Variants of a minibinder against a NUDIX pyrophosphatase

The target was a NUDIX pyrophosphatase from Ignavibacteria.

Target sequence: MELNASMIEAHIYRKKNDKIEFLLLKRGEKANYPGIWQMVTGKVKKNENAFETVLREVKEETNLIAEKLFVVPNVNSFYSIADDKVNFVPVFLCLVDEDDEVKISKEHCKFRWVSKAKAKKMVAWTGQQKSLDIIYSYLTKKENQIRFVEIK

Starting binder sequence: GLNEEVAEILKELYKEVQKAPASDLVQVLEEYKHILVEHARDAGDDSVAETLESLVTDALSTVWWDDDPKRARHHAELSVQAMIKAFEQAAKQ

The two are predicted to dock like this:
Amino acid sequence: MELNASMIEAHIYRKKNDKIEFLLLKRGEKANYPGIWQMVTGKVKKNENAFETVLREVKEETNLIAEKLFVVPNVNSFYSIADDKVNFVPVFLCLVDEDDEVKISKEHCKFRWVSKAKAKKMVAWTGQQKSLDIIYSYLTKKENQIRFVEIK
Amino acid sequence: GLNEEVAEILKELYKEVQKAPASDLVQVLEEYKHILVEHARDAGDDSVAETLESLVTDALSTVWWDDDPKRARHHAELSVQAMIKAFEQAAKQ
């Protein structure tokens, strides 16, 4: 059995008019699984660590630059029967400027800024839904005052 | 019982996984996840519903992250077959 940690999941948010919005991207007709809405995901390249991958993928897929980058305390995992691998996907959170313009890559055909509740309904993965709950609690509630680790 | 009914729905999913274009595999798995979970909840068995949601979500993940369409179909087929066997065995008890 092999362990694989070469993947990342990145949630992009903005604060606009005191509302927290998350960016979702719709896969285009030339991509695998067209029409699926997703957060930014990607694979770690040789000579990158996970948070460097996040910054690169966010820039490539959306043309956005993260003003702040955080580690989300949630790692999604799954077992691949055909490869006999356990896969781990660390989760990151990116704050972007509310005025920055999204320019999607050729892999996507649409984007939407949506509320947390809408984002949860649009994504198919229970792990991404859990990540949204954790992130939204962090962004809106001060109970326990646990802070995500910021990468500077 | 519920276990036999779930196994039969999973067999329908298996057929769909085999015939659907590779580009539709995530959609097919998502649709059947909803069908299976709601079927178990309608029968009053939240434990089976939670198990089905977890198992099909793992299959979705293996398909999603695989860059090779043939391997993605193979992952889906193996995952669904394992679920069928598990529910058929549970139905015999």

All structures and binding outcomes described here were predicted by computation, not measured.

1. The first mutant combined Trp65Leu and Leu78Ile. The binder's Trp65, in helix 3, lay against target Met7, Thr41, Gly42, Lys43, Phe78 and Val89, with a backbone hydrogen bond to Lys43. Leu78, in helix 4, touched target Ile81 and Ala82. The mutant was predicted to underperform the starting design, which remained the incumbent. No reliable bound arrangement emerged. Leucine probably could not cover the surface that the broad indole ring had occupied, although the two mutations were not separated.

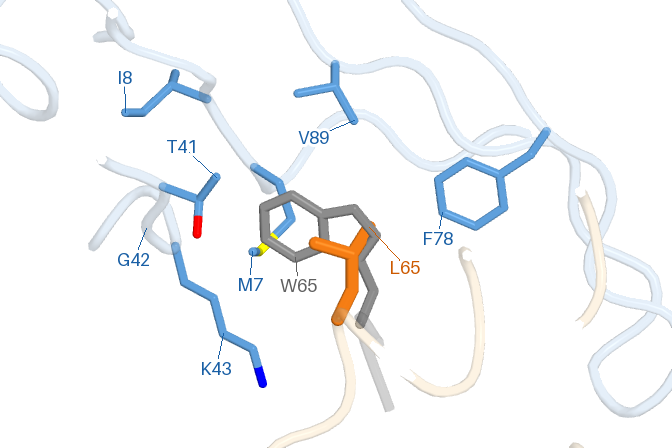
Trp65Leu, with the old side chain gray, the new one orange, and target residues including Met7, Lys43, Phe78 and Val89 blue. The close-ups each come from a single predicted structure, whose polar contacts are dashed; the discussion ignores those that don't recur across predictions.

2. Asp24Tyr changed a binder loop residue that had no lasting contact with the target. With this mutation, predicted binding held about steady, and the incumbent stayed. The tyrosine reached target Pro34, and the like charges of binder Asp66 and target Asp83 were no longer close, but neither change appeared to count for much.

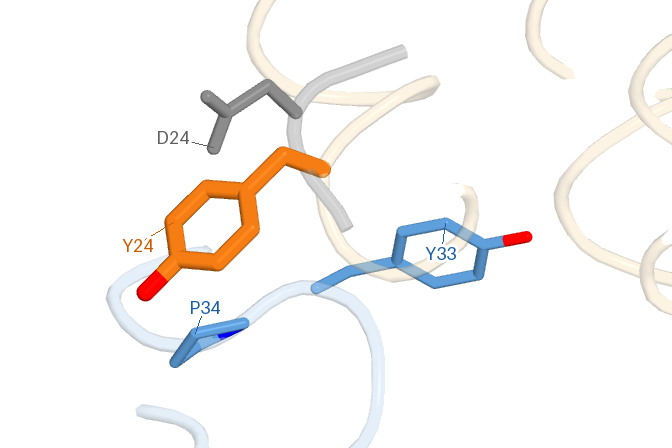
Asp24Tyr beside target Tyr33 and Pro34.

3. Ser23Arg altered the neighboring loop residue, which only grazed target Tyr33 and Pro34. The computed change in binding was negligible, and serine was retained. Arginine hydrogen-bonded to the backbone of target Glu29 and rested on Pro34, while its main chain bonded to that of target Tyr33. The cost of ordering a long, flexible side chain may have offset these additions.

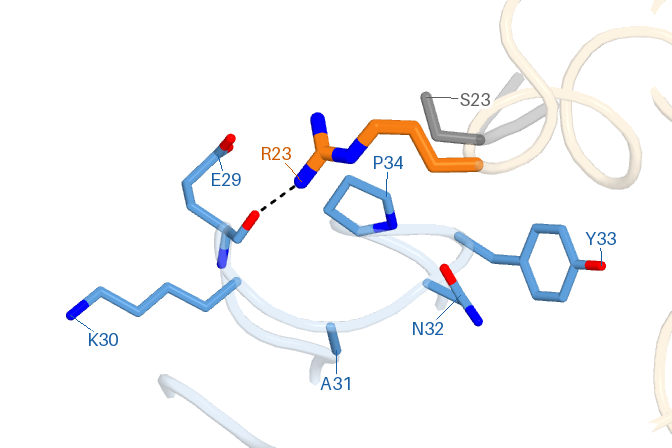
Ser23Arg with the target segment from Glu29 to Pro34.

4. Gln27Asn in helix 2 was paired with Leu60Met in helix 3. The glutamine had made marginal contact with target Ile36, and the leucine with target Ala124 and Trp125. The predicted verdict was greatly improved binding, and this mutant became the incumbent. Asn27 met target Tyr33 and hydrogen-bonded to the Pro34 backbone, while Met60 settled against target Ala124 and Trp125. Binder Ser23, Val26 and His75 also gained contacts, though Val63 lost a backbone hydrogen bond. A shorter amide and a more pliable hydrophobic chain plausibly let the two helices seat more closely.

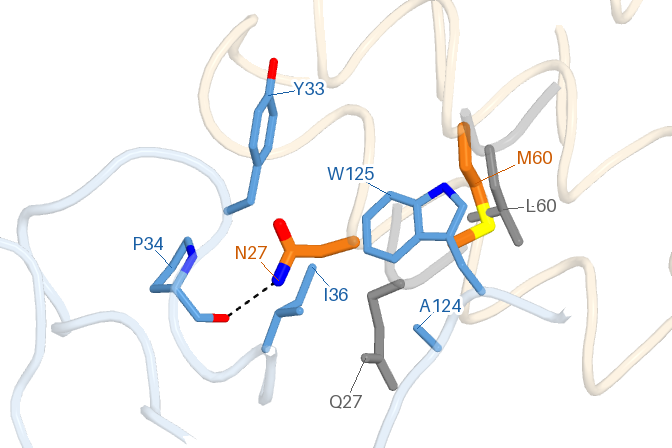
Gln27Asn and Leu60Met with target Tyr33, Pro34, Ile36, Ala124 and Trp125.

5. Asn27Gln restored the longer amide where asparagine had engaged target Tyr33 and Pro34, leaving binder Met60 in place. The mutant fell short of the incumbent in the predictions and was set aside. Glutamine kept both interactions and also touched target Ile36, so the contacts did not explain the decline. The comparison did show that Asn27 contributed in its own right, perhaps because its shorter chain was easier to hold in position.

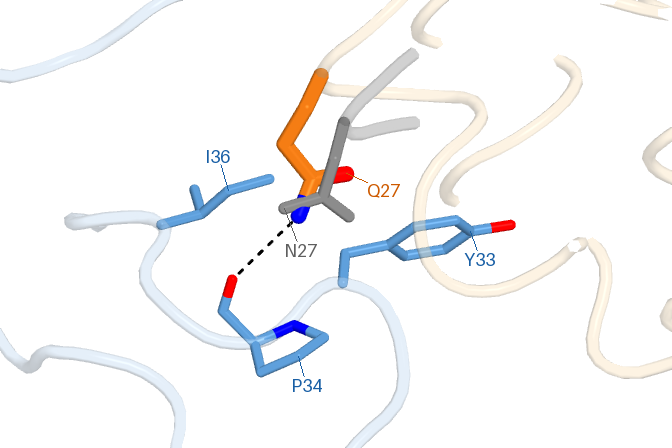
Asn27Gln near target Tyr33, Pro34 and Ile36.

6. Thr62Ser removed a methyl group from a helix 3 residue that leaned on target Phe78 and Ser80. With Thr62Ser, modelled binding improved, and the mutation was carried forward. The serine exchanged those contacts for a hydrogen bond to target Ser80, while binder His75 lost its own bond to that residue. Without the methyl branch, the hydroxyl was probably freer to turn toward its partner.

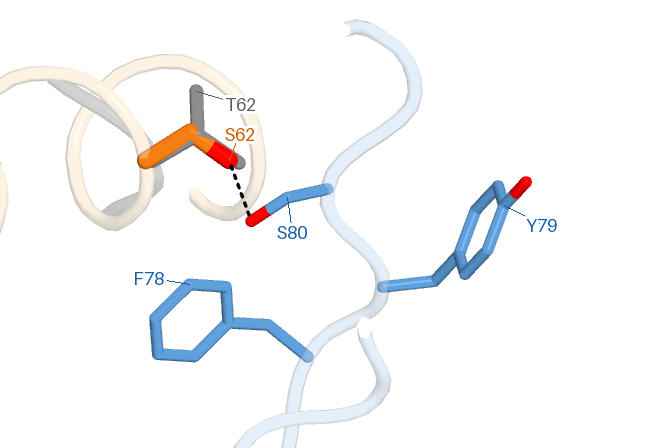
Thr62Ser with target Phe78, Tyr79 and Ser80.

7. Ser61Gly deleted a helix 3 side chain that touched target Phe78 and hydrogen-bonded to target Trp125. The result was a large decrease in computed binding, so Ser61 stayed. Glycine scarcely reached either aromatic residue, and contacts shifted elsewhere, with binder Val26 leaving target Ile36 and binder Ser23 losing a backbone bond to target Tyr33. The missing hydroxyl was a likely cause, possibly compounded by glycine's tendency to destabilize helices.

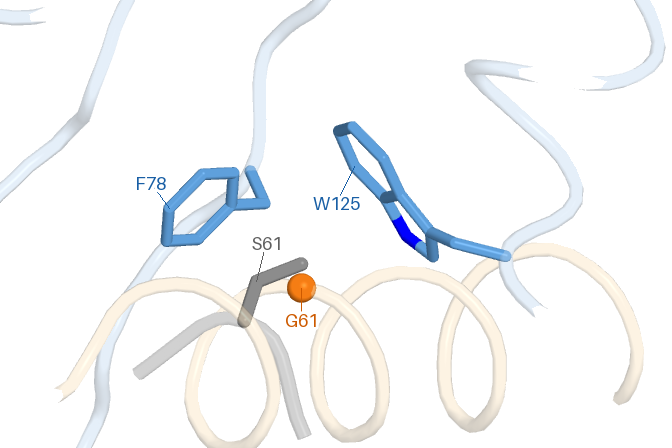
Ser61Gly with target Phe78 and Trp125.

8. Asn27Gly removed the helix 2 amide that lay against target Tyr33 and bonded to the Pro34 backbone. Predicted binding was judged much worse, and the incumbent stood. Glycine made no persistent contact with the target. Together with the milder setback for glutamine, this suggested that the site rewarded an amide able to reach the target backbone, preferably a short one.

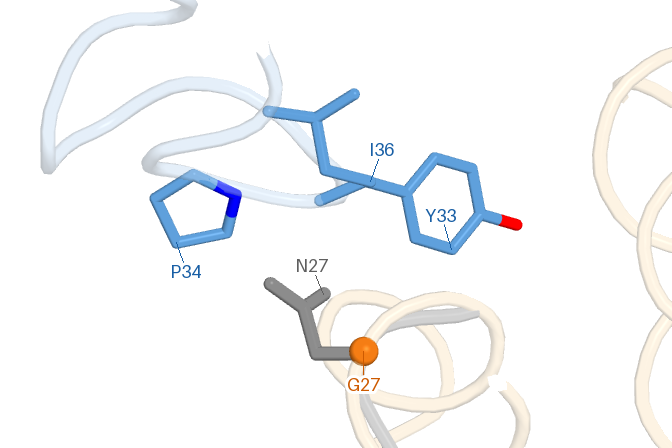
Asn27Gly with target Tyr33, Pro34 and Ile36.

9. Val26Met lengthened a helix 2 side chain nestled among target Tyr33, Ile36 and Trp125. The mutant was predicted to trail the incumbent by a wide margin and was dropped. Methionine kept the same partners, but binder Ser23 lost contact with target Asn32, and binder Asn27 with target Tyr33. Valine apparently filled the available space already, so extra bulk may have pushed its neighbors off the surface.

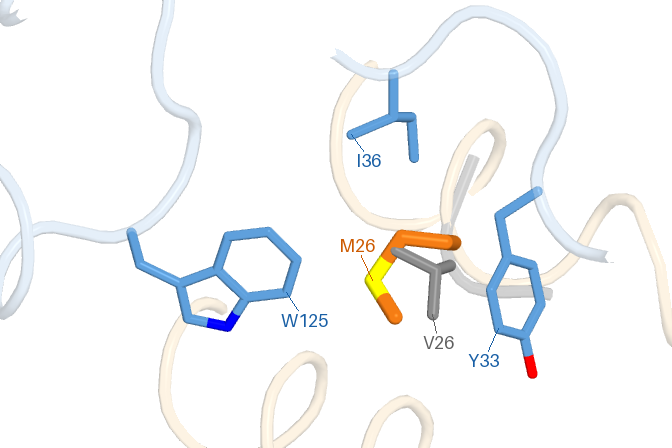
Val26Met among target Tyr33, Ile36 and Trp125.

10. Asp24Asn neutralized a binder loop residue that now brushed target Tyr33 and Pro34. With the amide in place, expected binding was essentially unchanged, and aspartate was kept. Asparagine made the same faint contacts. Since tyrosine had also made little difference, this position seemed too peripheral for charge or size to matter much.

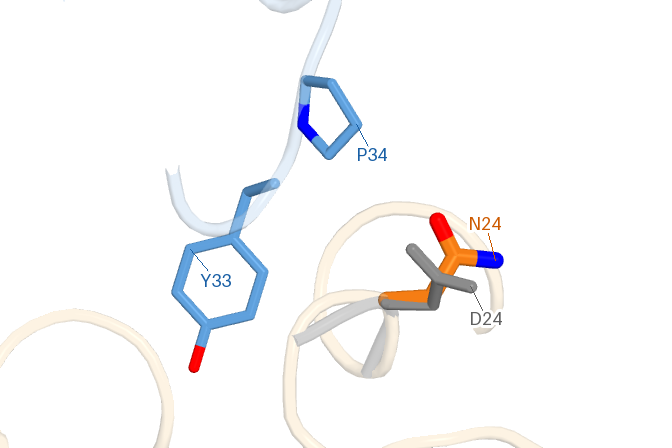
Asp24Asn beside target Tyr33 and Pro34.

11. Leu25His and Ser61Ala came together. Leu25, in helix 2, only skimmed target Tyr33, whereas Ser61 contacted target Phe78 and hydrogen-bonded to Trp125. Computed binding decreased sharply, and neither mutation was retained. His25 remained at the fringe, while Ala61 still touched target Phe78 but could not make the hydrogen bond. Because alanine suits helices well, the result pointed to the hydroxyl as the common loss in both mutants at position 61, although a penalty from histidine could not be excluded.

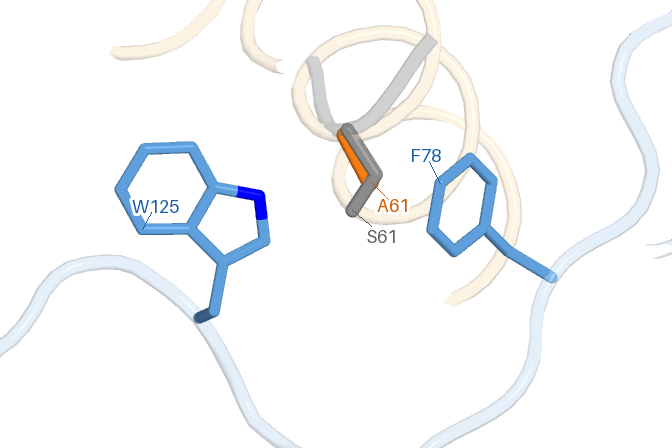
Ser61Ala with target Phe78 and Trp125.

12. Thr57Asp placed a carboxylate in helix 3, where threonine had rested against target Trp125. The predicted verdict was improved binding, and the mutant took over as incumbent. Aspartate preserved that contact, added a backbone hydrogen bond to Trp125, and bonded to both the backbone and the side chain of target Thr126. Binder Glu53 also gained a bond to Thr126. A carboxylate can accept hydrogen bonds from a backbone amide and a hydroxyl at once, which probably suited it to this site.

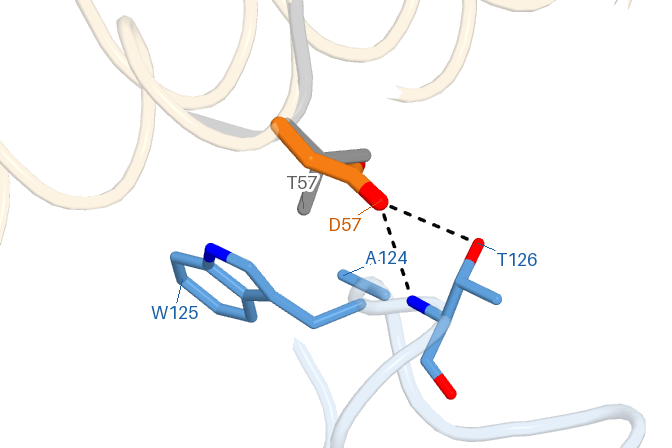
Thr57Asp with target Ala124, Trp125 and Thr126.

13. Glu30Ile in helix 2 was combined with Leu78Val in helix 4. In the incumbent, the glutamate touched target Ala124 and the leucine target Ala82. The mutant was predicted to outperform the incumbent and replaced it. Ile30 spanned target Ile36 and Ala124, and Val78 met target Ile81 and Ala82, although binder Glu53 lost its hydrogen bond and Asp57 its backbone bond to target Trp125. Replacing a charge with a hydrocarbon beside nonpolar residues was a plausible benefit, but neither mutation was tested alone.

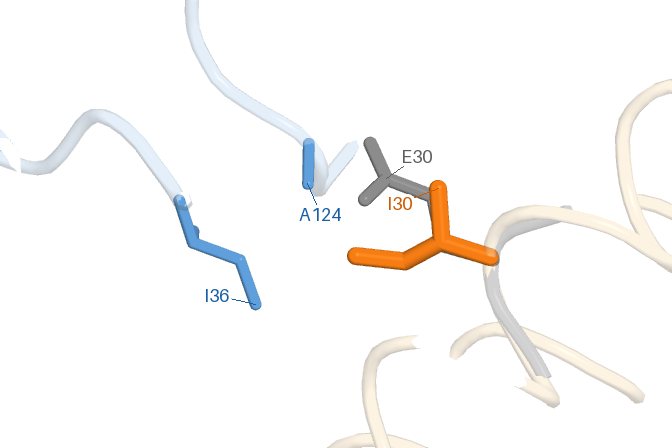
Glu30Ile with target Ile36 and Ala124.

14. Lys33Ile and Ser62Phe replaced two polar binder residues. Lys33, in helix 2, had hydrogen-bonded to the backbone of target Ala124, and Ser62 to target Ser80. With this pair, modelled binding weakened greatly, and the incumbent was unchanged. Ile33 had no stable contact, while Phe62 lay against target Phe78 and Ser80 without the hydrogen bond. Either lost bond, or crowding by the phenyl ring, could have been responsible.

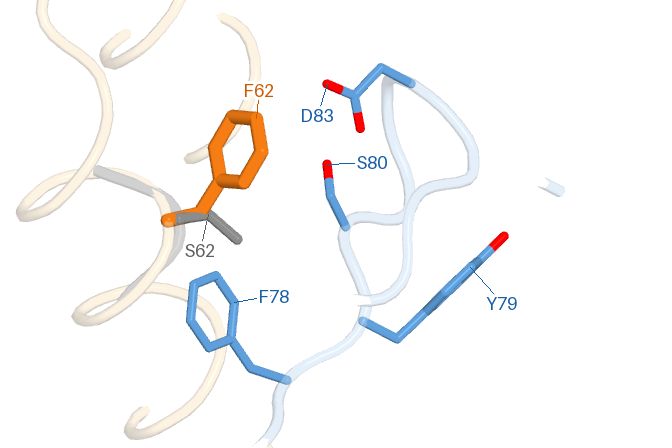
Ser62Phe with target Phe78, Tyr79, Ser80 and Asp83.

15. His74Met changed a helix 4 residue in glancing contact with target Ala82. The calculations showed no appreciable change in binding, and histidine remained. Methionine made fuller contact with Ala82, and binder Arg71 formed a salt bridge with target Asp83 while also approaching the positive charge of target Lys85. Attraction and repulsion may have roughly cancelled.

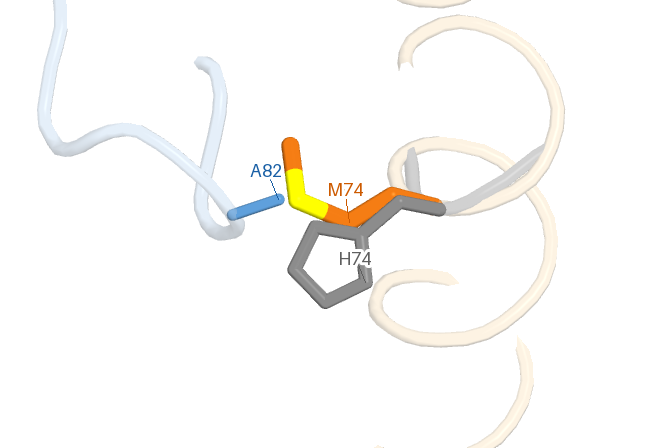
His74Met beside target Ala82.

16. Asp58Leu and Trp65Gln both fell in helix 3. Asp58 touched target Phe78, and Trp65 still covered the target patch formed by Met7, Thr41, Gly42, Lys43, Phe78 and Val89. The predicted verdict was worsened binding, and the pair was not adopted. Leu58 kept the contact with target Phe78, but Gln65 retained only that same partner and the backbone bond to target Lys43. Binder Ser62 also lost its bond to target Ser80. Removal of the indole was the likelier cause, as in the first mutant, though again it was not isolated.

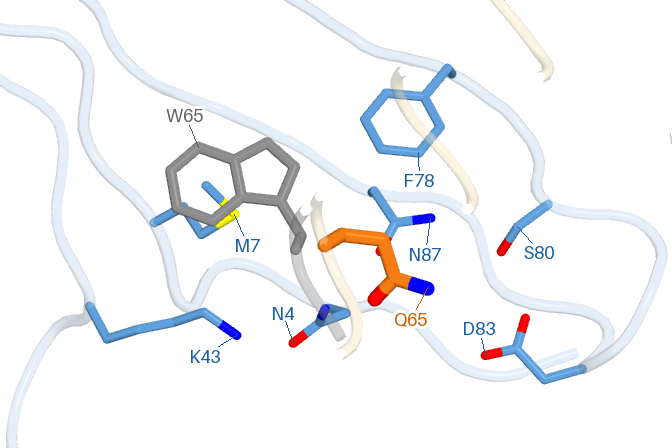
Trp65Gln with target residues including Met7, Lys43, Phe78 and Ser80.

The best design overall was mutant 13, which carried Gln27Asn, Glu30Ile, Thr57Asp, Leu60Met, Thr62Ser and Leu78Val. It was predicted to bind far better than the starting design, and its interface was modelled with confidence.

Final binder sequence: GLNEEVAEILKELYKEVQKAPASDLVNVLIEYKHILVEHARDAGDDSVAETLESLVDDAMSSVWWDDDPKRARHHAEVSVQAMIKAFEQAAKQ

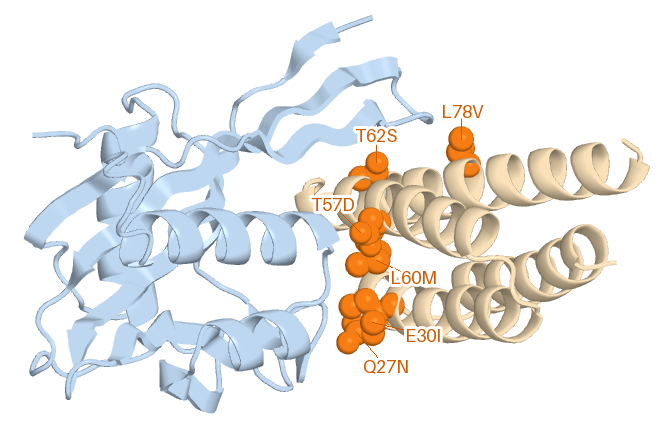
The whole final complex, with the target pale blue, the binder pale orange, and side chains that differ from the start shown as orange spheres.

The predictions favored a binder whose helix 3 combined large aromatic residues with well-placed polar ones. Binder Trp65 covered the target patch around Met7, Phe78 and Val89, and both mutants lacking it fared worse. Binder Trp64, never varied, lay against target Arg27, Tyr33, Gln38 and Trp125. Alongside these, the preferred residues were serine at 61 to bond with target Trp125, serine at 62 for target Ser80, and aspartate at 57 for target Thr126.

On helix 2, the predictions favored a compact valine at 26 and a short amide at 27, facing the target surface around Tyr33. Binder Ile30, Met60 and Val78 supplied nonpolar contacts, although each arrived as half of a pair, and binder Lys33 bonded to the backbone of target Ala124. Binder positions 23, 24 and 74 tolerated the substitutions tried without benefit. The clearest things to avoid were extra length at 26 and glycine at 27 or 61. Paired mutations also cast doubt on alanine at 61, isoleucine at 33, a bulky ring at 62 and smaller residues at 65. Added contacts alone did not ensure better predicted binding, which seemed to depend on side chains sized for their sites and on preserving the central hydrogen bonds.